# Side-chain swaps in a minibinder against ribosomal protein bS6

The target is small ribosomal subunit protein bS6 from Verrucomicrobiota: MKKYTATFILDTRSYQDPVENLIERLKGVMESVGCKIENVENMGQRAFARTTDKKFPAGIYVRIKFEGPASANSQIKEKLRLDKTVNRVLVLAD

The starting binder has 89 residues: SLSEEEIEEVRRRIEEIKRLFEEVERDPERRLEILQEILRRLIEAFKILGVEVEGPEFKSPQDMYEDLGLMLMELEDRLEEAVRELRAQ

Co-folded model of the target and the binder:
């Protein structure tokens, strides 16, 4: 178990529920692969520095600090592979 | 915490990475090569900040380009945090 920070970019353009519901779903996915959530920060909407899709210039950034197995990054990405509301995720080891 | 010298070194590396991003836009033949160099430089800059990047495998050059952009934003955010910490001392 190591400490990490996951930064999620969320695409909520077609999402009709409060974003908090989406964040709770992300936490559930992370817990299902053995992560223990320590902190969640909803950073709000931020414009992307590098984008190729003019129709999606900004997304909601959520940072989640957690402890988890070394396999957490790959398992999280696989579980969310088909989830249209998760544009991308970056995992950093702290 | 980071020294002023380490902060300046990360700033220099960020500027070099930004120039490589501009180069990748202008050189389609070398796109993957340049993206791989950007990745290497990002990982090295994060190490100066004491941070490790997890699992940098990409499905396509386009996916890589956008992921590297996110990494640069994260690097800039963490550098700014380090600057604020130094100034508060």
């Amino acid at each position: 178990m190591k400490k990490y920070t996951a930064t999620f970019i969320l695409d909520t353009r077609s999402y009709q529920d409060p974003v908090e519901n989406l964040i709770e779903r992300l936490k559930g996915v992370m817990e299902s692969v053995g992560c223990k959530i320590e902190n969640v920060e909803n950073m709000g909407q931020r414009a992307f520095a590098r984008t190729t899709d003019k129709k999606f210039p900004a997304g909601i950034y959520v940072r989640i600090k957690f402890e988890g197995p070394a396999s957490a990054n790959s398992q999280i990405k696989e579980k969310l592979r088909l989830d249209k509301t998760v544009n991308r995720v970056l995992v950093l080891a702290d | 915490s980071l020294s002023e010298e380490e902060i300046e070194e990360v700033r220099r590396r960020i500027e070099e990475i930004k120039r490589l991003f501009e180069e990748v836009e202008r050189d389609p033949e070398r796109r993957l090569e340049i993206l791989q160099e950007i990745l290497r430089r990002l990982i090295e800059a994060f190490k100066i900040l004491g941070v490790e990047v997890e699992g940098p495998e990409f499905k396509s050059p386009q996916d890589m380009y956008e992921d590297l952009g996110l990494m640069l934003m994260e690097l800039e955010d963490r550098l700014e945090e380090a600057v604020r910490e130094l100034r508060a001392q």

The site is a sheet surface where the target's hydrophobic I9, Y61, L90 and L92 lie alongside polar T7 and the positively charged R46, R63 and R88. The binder's third helix covers this surface and reaches the target loop carrying R50 and T52, while a binder loop forms backbone hydrogen bonds with target V91 and A93.

All structures and binding outcomes here are computed, and none has been measured. Each step swaps binder residues in the incumbent, the best design up to that point.

## Step 1: E52D+E74Q

With E52D+E74Q, the binder is expected to bind less tightly. In the third helix, Q74 keeps the hydrogen bond to target T7 but, being neutral, loses the salt bridge to R63. In the binder loop, D52 loses the backbone hydrogen bond with target A93. Either loss could contribute, and the starting design stays.

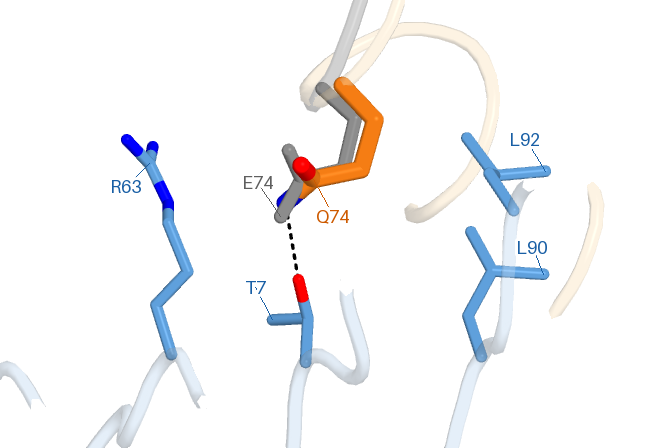
E74Q is shown near target T7, R63, L90 and L92, with the old side chain gray, the new one orange and target residues blue. Each close-up shows one of several predicted models, with close polar atoms joined by dashes; the text follows the consensus of the predictions, so the two can differ.

## Step 2: E74K

Relative to the incumbent, E74K greatly reduces predicted binding. The variant cannot be placed reliably on the target, so its contacts are unknown. A likely cause is that lysine brings a positive charge to the spot where glutamate pairs with target R63.

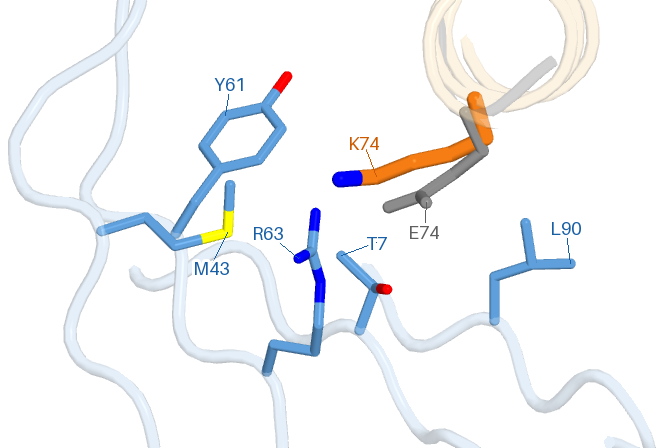
E74K is shown with target T7, M43, Y61, R63 and L90.

## Step 3: V53F+E74Q

V53F+E74Q is predicted to weaken binding severely, and no dependable bound arrangement emerges. The binder again gives up the charge facing target R63, and phenylalanine may be too bulky where the loop's valine rests against target L92. The two effects cannot be separated here.

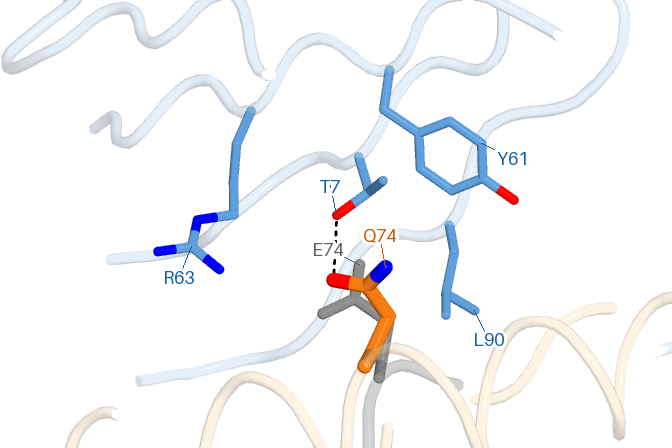
E74Q is shown with target T7, Y61, R63 and L90.

## Step 4: V53P+E74M

Once V53P+E74M is introduced, the design becomes a weaker binder in the model. P53 still touches target L92, and M74 lies against target T7, L90 and L92. Methionine, however, supplies neither the hydrogen bond to T7 nor the salt bridge to R63, and binder D77 also loses R63. Hydrophobic contact seems a poor substitute for these polar links, though proline may share the blame.

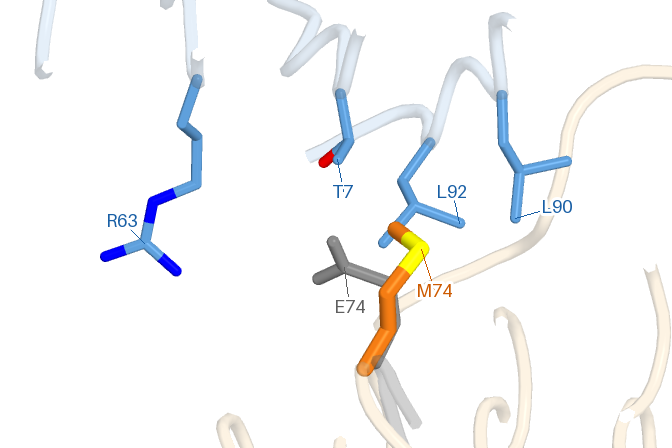
E74M is shown with target T7, R63, L90 and L92.

## Step 5: D77M+R78Q

The predicted affinity of D77M+R78Q comes out far behind the incumbent's. Binder D77 forms salt bridges with target R46 and R63, and binder R78 with target D94. After the swaps, M77 rests on target M43 and Q78 only grazes target R63 and L92. Binder E54 also loses its backbone hydrogen bonds. Removing the charge pairs from this stretch of helix probably drives the loss.

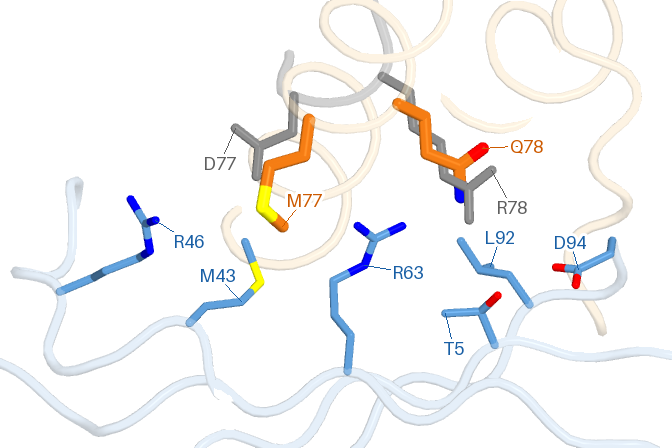
D77M+R78Q is shown with target M43, R46, R63, L92 and D94.

## Step 6: E66D+D67Q

With E66D+D67Q, the binder is expected to bind much more tightly. The shorter D66 preserves the hydrogen bond to target T52 and the salt bridge to R88. Next to it in the third helix, Q67 trades a salt bridge for hydrogen bonds to target R88 and the backbone of V89. An amide can donate a hydrogen bond where a carboxylate cannot, which may explain the gain, although the swaps arrive together. Both carry forward in the new incumbent.

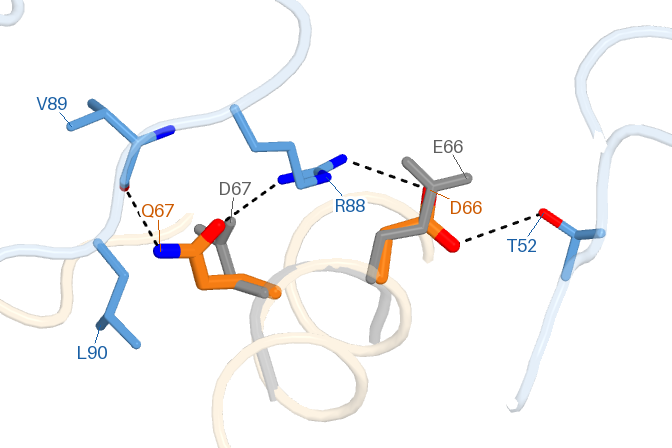
E66D+D67Q is shown with target T52, R88, V89 and L90.

## Step 7: G69Q

G69Q does essentially nothing to predicted binding. This third-helix glycine has no lasting contact with the target, and glutamine only brushes target A49. Binder E25 replaces F21 against target R50. Position 69 appears too peripheral for the added side chain to matter, and glycine stays.

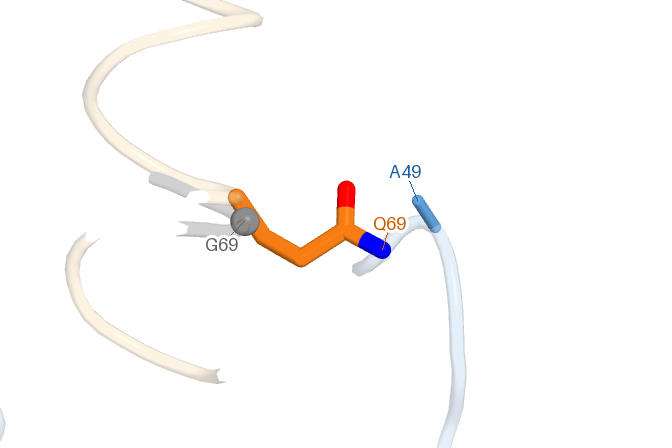
G69Q is shown with target A49.

## Step 8: L70F

L70F is predicted to strengthen binding. From the middle of the third helix, leucine touches target I9, Y61 and L90. Phenylalanine keeps those neighbours and also reaches T7, R88 and V89. The broad ring seems to cover the sheet more fully, outweighing a lost hydrogen bond from binder Q62 to target T52. L70F joins the incumbent.

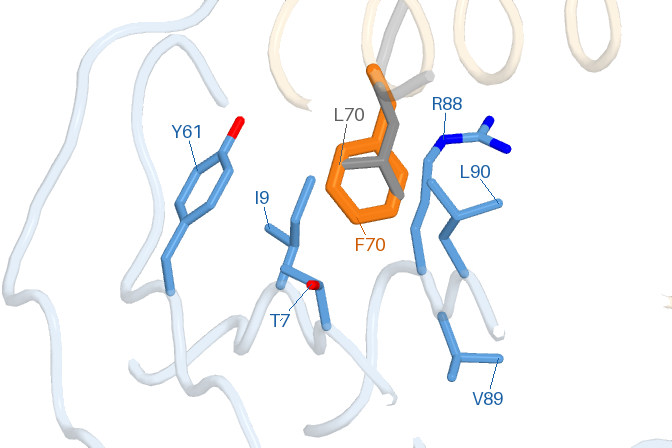
L70F is shown with target T7, I9, Y61, R88, V89 and L90.

## Step 9: E74Y

Once E74Y is introduced, modelled binding becomes far weaker, with no trustworthy placement on the target. The incumbent's glutamate bonds to target T7 and R63 while lying against L90 and L92. Tyrosine lacks the charge, and its ring may not fit that space.

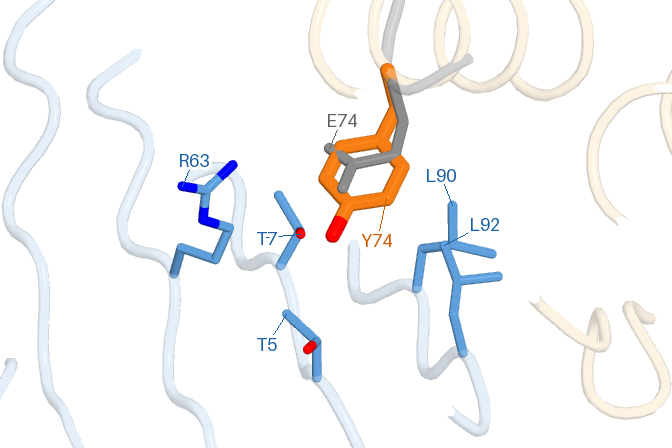
E74Y is shown with target T5, T7, R63, L90 and L92.

## Step 10: E52R+G69Q

The computed affinity of E52R+G69Q comes out even with the incumbent's. Binder R52 keeps the backbone hydrogen bond with target A93 and adds packing there, but brings its positive charge close to target K2. Binder Q69 merely skims target R50. Neither swap is kept.

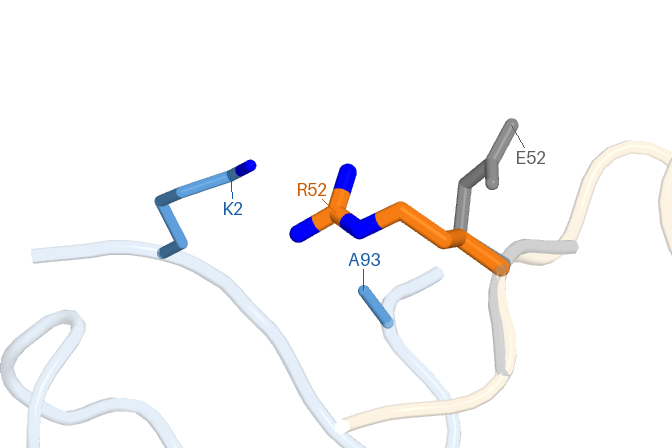
E52R is shown with target K2 and A93.

## Step 11: E52R

With E52R alone, the binder is expected to bind about as tightly as before. Arginine again sits against target A93 and near K2. The hydrogen bond at this position belongs to the backbone, which probably explains why even a charge reversal is tolerated. The incumbent retains E52.

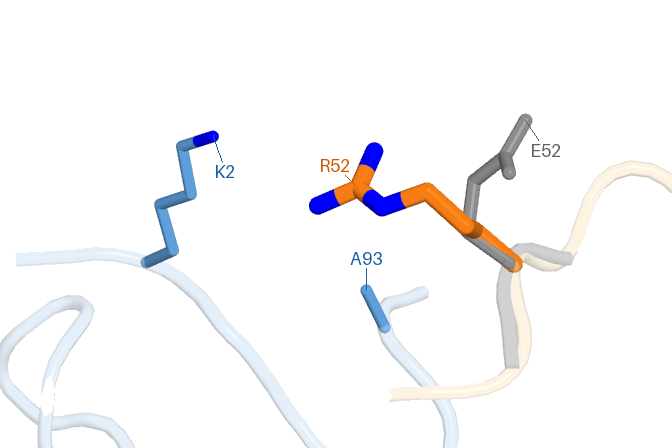
E52R is shown beside target K2 and A93.

## Step 12: Q67D

Relative to the incumbent, Q67D reduces predicted binding. Restoring aspartate brings back the salt bridge with target R88 but gives up the hydrogen bond to the V89 backbone. This isolates position 67 and supports glutamine as a contributor to the gain in step 6. With binder D63 and D66 already paired to R88, another acid may add little.

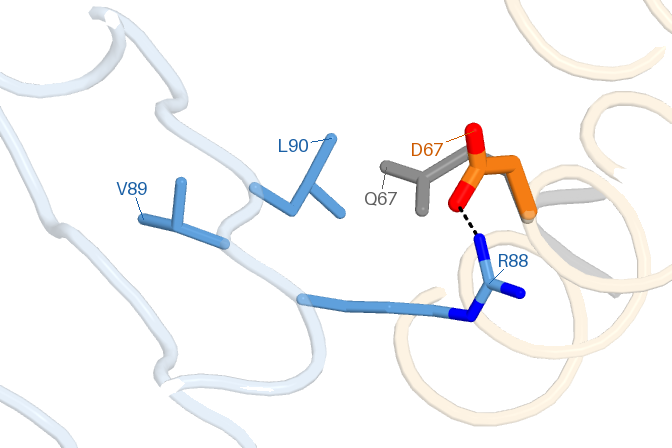
Q67D is shown with target R88, V89 and L90.

## Step 13: E22D

E22D is predicted to leave binding essentially unchanged. In the first helix, glutamate has no stable partner on the target, whereas aspartate forms a salt bridge with target R50. Such a pair at the rim may gain little over interacting with water. The swap is not retained.

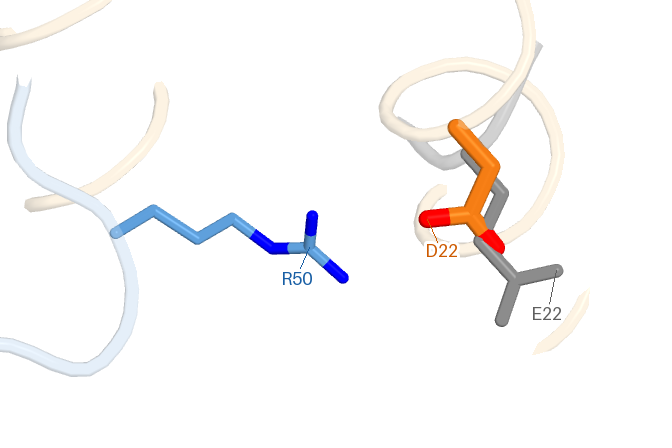
E22D is shown with target R50.

## Step 14: F70D

Once F70D is introduced, the design becomes a far weaker binder by prediction. Aspartate touches target I9 and pairs with R88, but abandons T7, Y61, V89 and L90. Binder D63, D66 and Q67 also lose their bonds to R88. The new acid appears to compete with its neighbours while leaving a largely hydrophobic patch poorly covered.

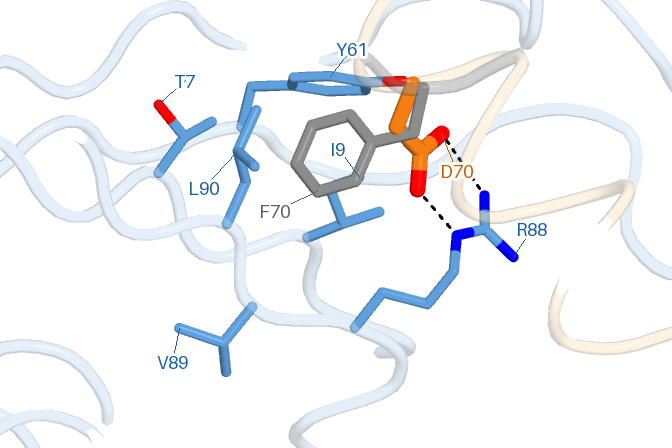
F70D is shown with target T7, I9, Y61, R88, V89 and L90.

## Step 15: E52V+F70L

The predicted affinity of E52V+F70L comes out behind the incumbent's. V52 preserves the backbone bond with target A93, although binder E54 loses its own with target V91. L70 no longer reaches target T7, Y61 or V89. Step 8 makes the smaller side chain at 70 a likely cause, but the loop swap may also contribute.

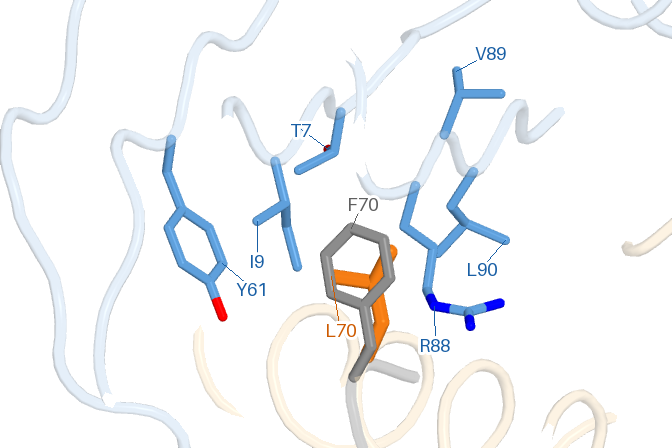
F70L is shown with target T7, I9, Y61, R88, V89 and L90.

## Step 16: F46D+E81W

With F46D+E81W, the binder is expected to bind far less tightly. In the incumbent, second-helix F46 rests on target L92, and third-helix E81 forms a salt bridge with target R63. Neither replacement holds a contact, and binder R78 loses its links to target T5 and D94. Hydrophobic and charged contacts disappear together, so the cost cannot be assigned to either swap.

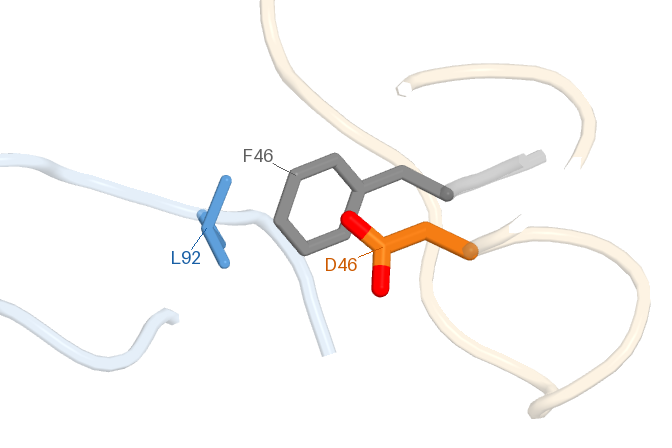
F46D is shown with target L92.

## Step 17: E54I+F70L

E54I+F70L makes essentially no difference to predicted binding. In the binder loop, I54 keeps glutamate's contacts, including the backbone bond with target V91, and adds packing against L92. L70 gives up target T7 and V89. Since leucine is the poorer residue at 70 in step 8, isoleucine may be compensating, but it is not tested with F70. The incumbent stands.

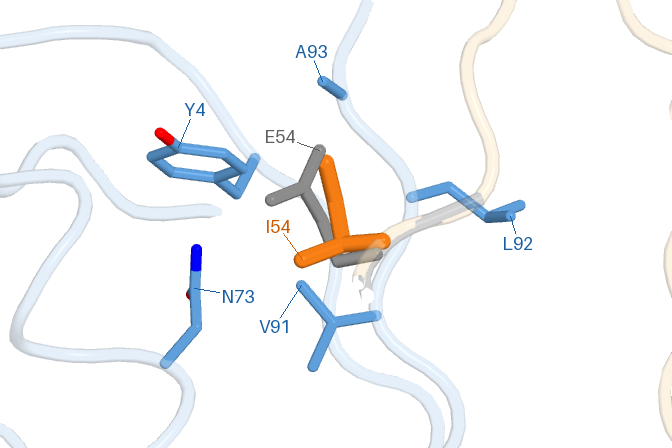
E54I is shown with target Y4, N73, V91, L92 and A93.

## Step 18: E52A+D66L

E52A+D66L is predicted to leave binding about where it is. A52 keeps the backbone bond with target A93. L66 loses the hydrogen bonds to target T52 and the salt bridge to R88, yet still lies against T51 and R88. New links elsewhere, including binder E25 to target R50 and binder Q62 to target T52, may offset the loss. Neither swap carries forward.

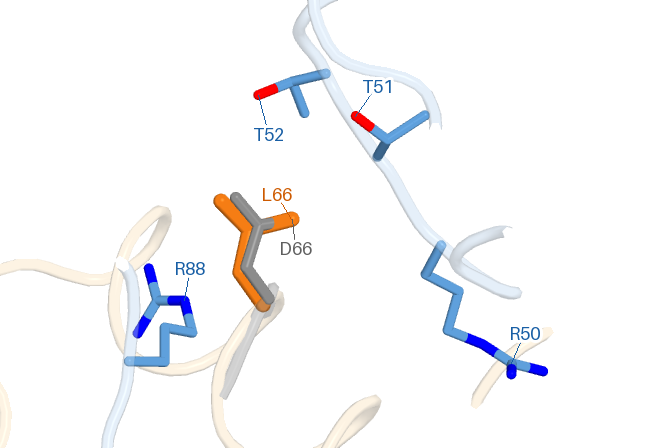
D66L is shown with target R50, T51, T52 and R88.

## Step 19: Q67I

Once Q67I is introduced, modelled binding becomes much weaker. Isoleucine touches target R88, but its side chain cannot hydrogen bond to that residue or to the V89 backbone. Binder F70 also loses contact with V89. Together with Q67D, this suggests that the position depends on glutamine's amide.

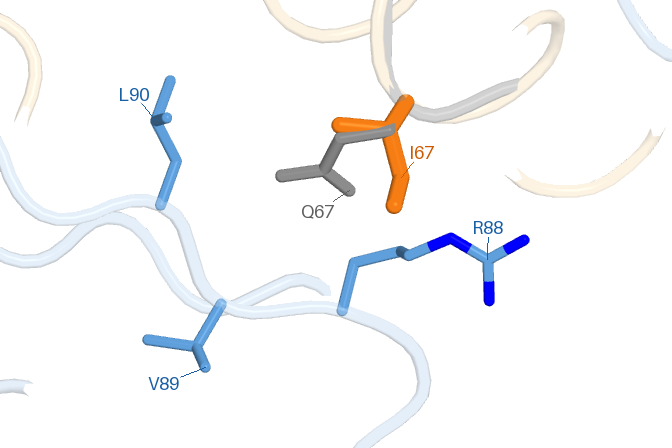
Q67I is shown with target R88, V89 and L90.

## The final design: E66D+D67Q+L70F

The best design is the incumbent from step 8, predicted to bind far more tightly than the start and modelled with a confident interface: SLSEEEIEEVRRRIEEIKRLFEEVERDPERRLEILQEILRRLIEAFKILGVEVEGPEFKSPQDMYDQLGFMLMELEDRLEEAVRELRAQ

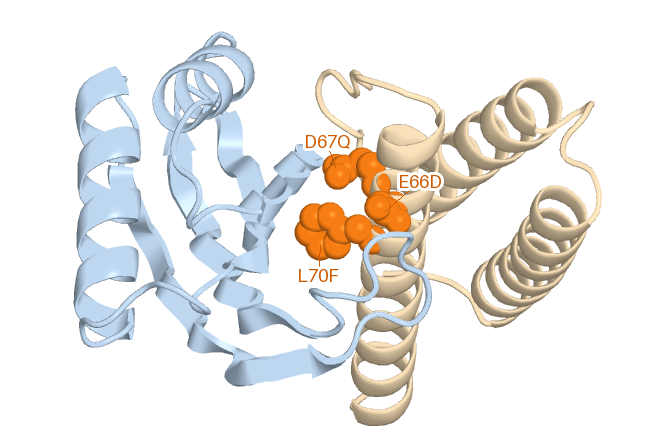
The final complex shows the target in pale blue and the binder in pale orange, with the E66D+D67Q+L70F side chains as orange spheres.

## What bS6 wants from a binder

The predictions favor a helix that combines broad hydrophobic coverage with well-placed polar groups. The best-supported choices are phenylalanine at binder position 70, over target I9, Y61 and L90; glutamine at 67, bonding to target R88 and the V89 backbone; and glutamate at 74, meeting target T7 and R63. Paired swaps also suggest keeping binder D77, R78 and E81 opposite their charged partners, and binder F46 against target L92, though their separate contributions are unresolved.

The binder loop appears to need its backbone pairing with target V91 and A93 more than any particular side chain at 52. Binder positions 22 and 69 tolerate the swaps tried without benefit, and 54 and 66 accept hydrophobic residues in the combinations tested.

The predictions argue against replacing binder E74, shrinking or charging F70, and exchanging Q67 for an acid or a hydrophobic residue. They also give no reason to add acids simply because the site is rich in arginine: new salt bridges from binder positions 22, 67 and 70 bring no predicted gain, and at 67 and 70 they displace contacts that appear to be worth more.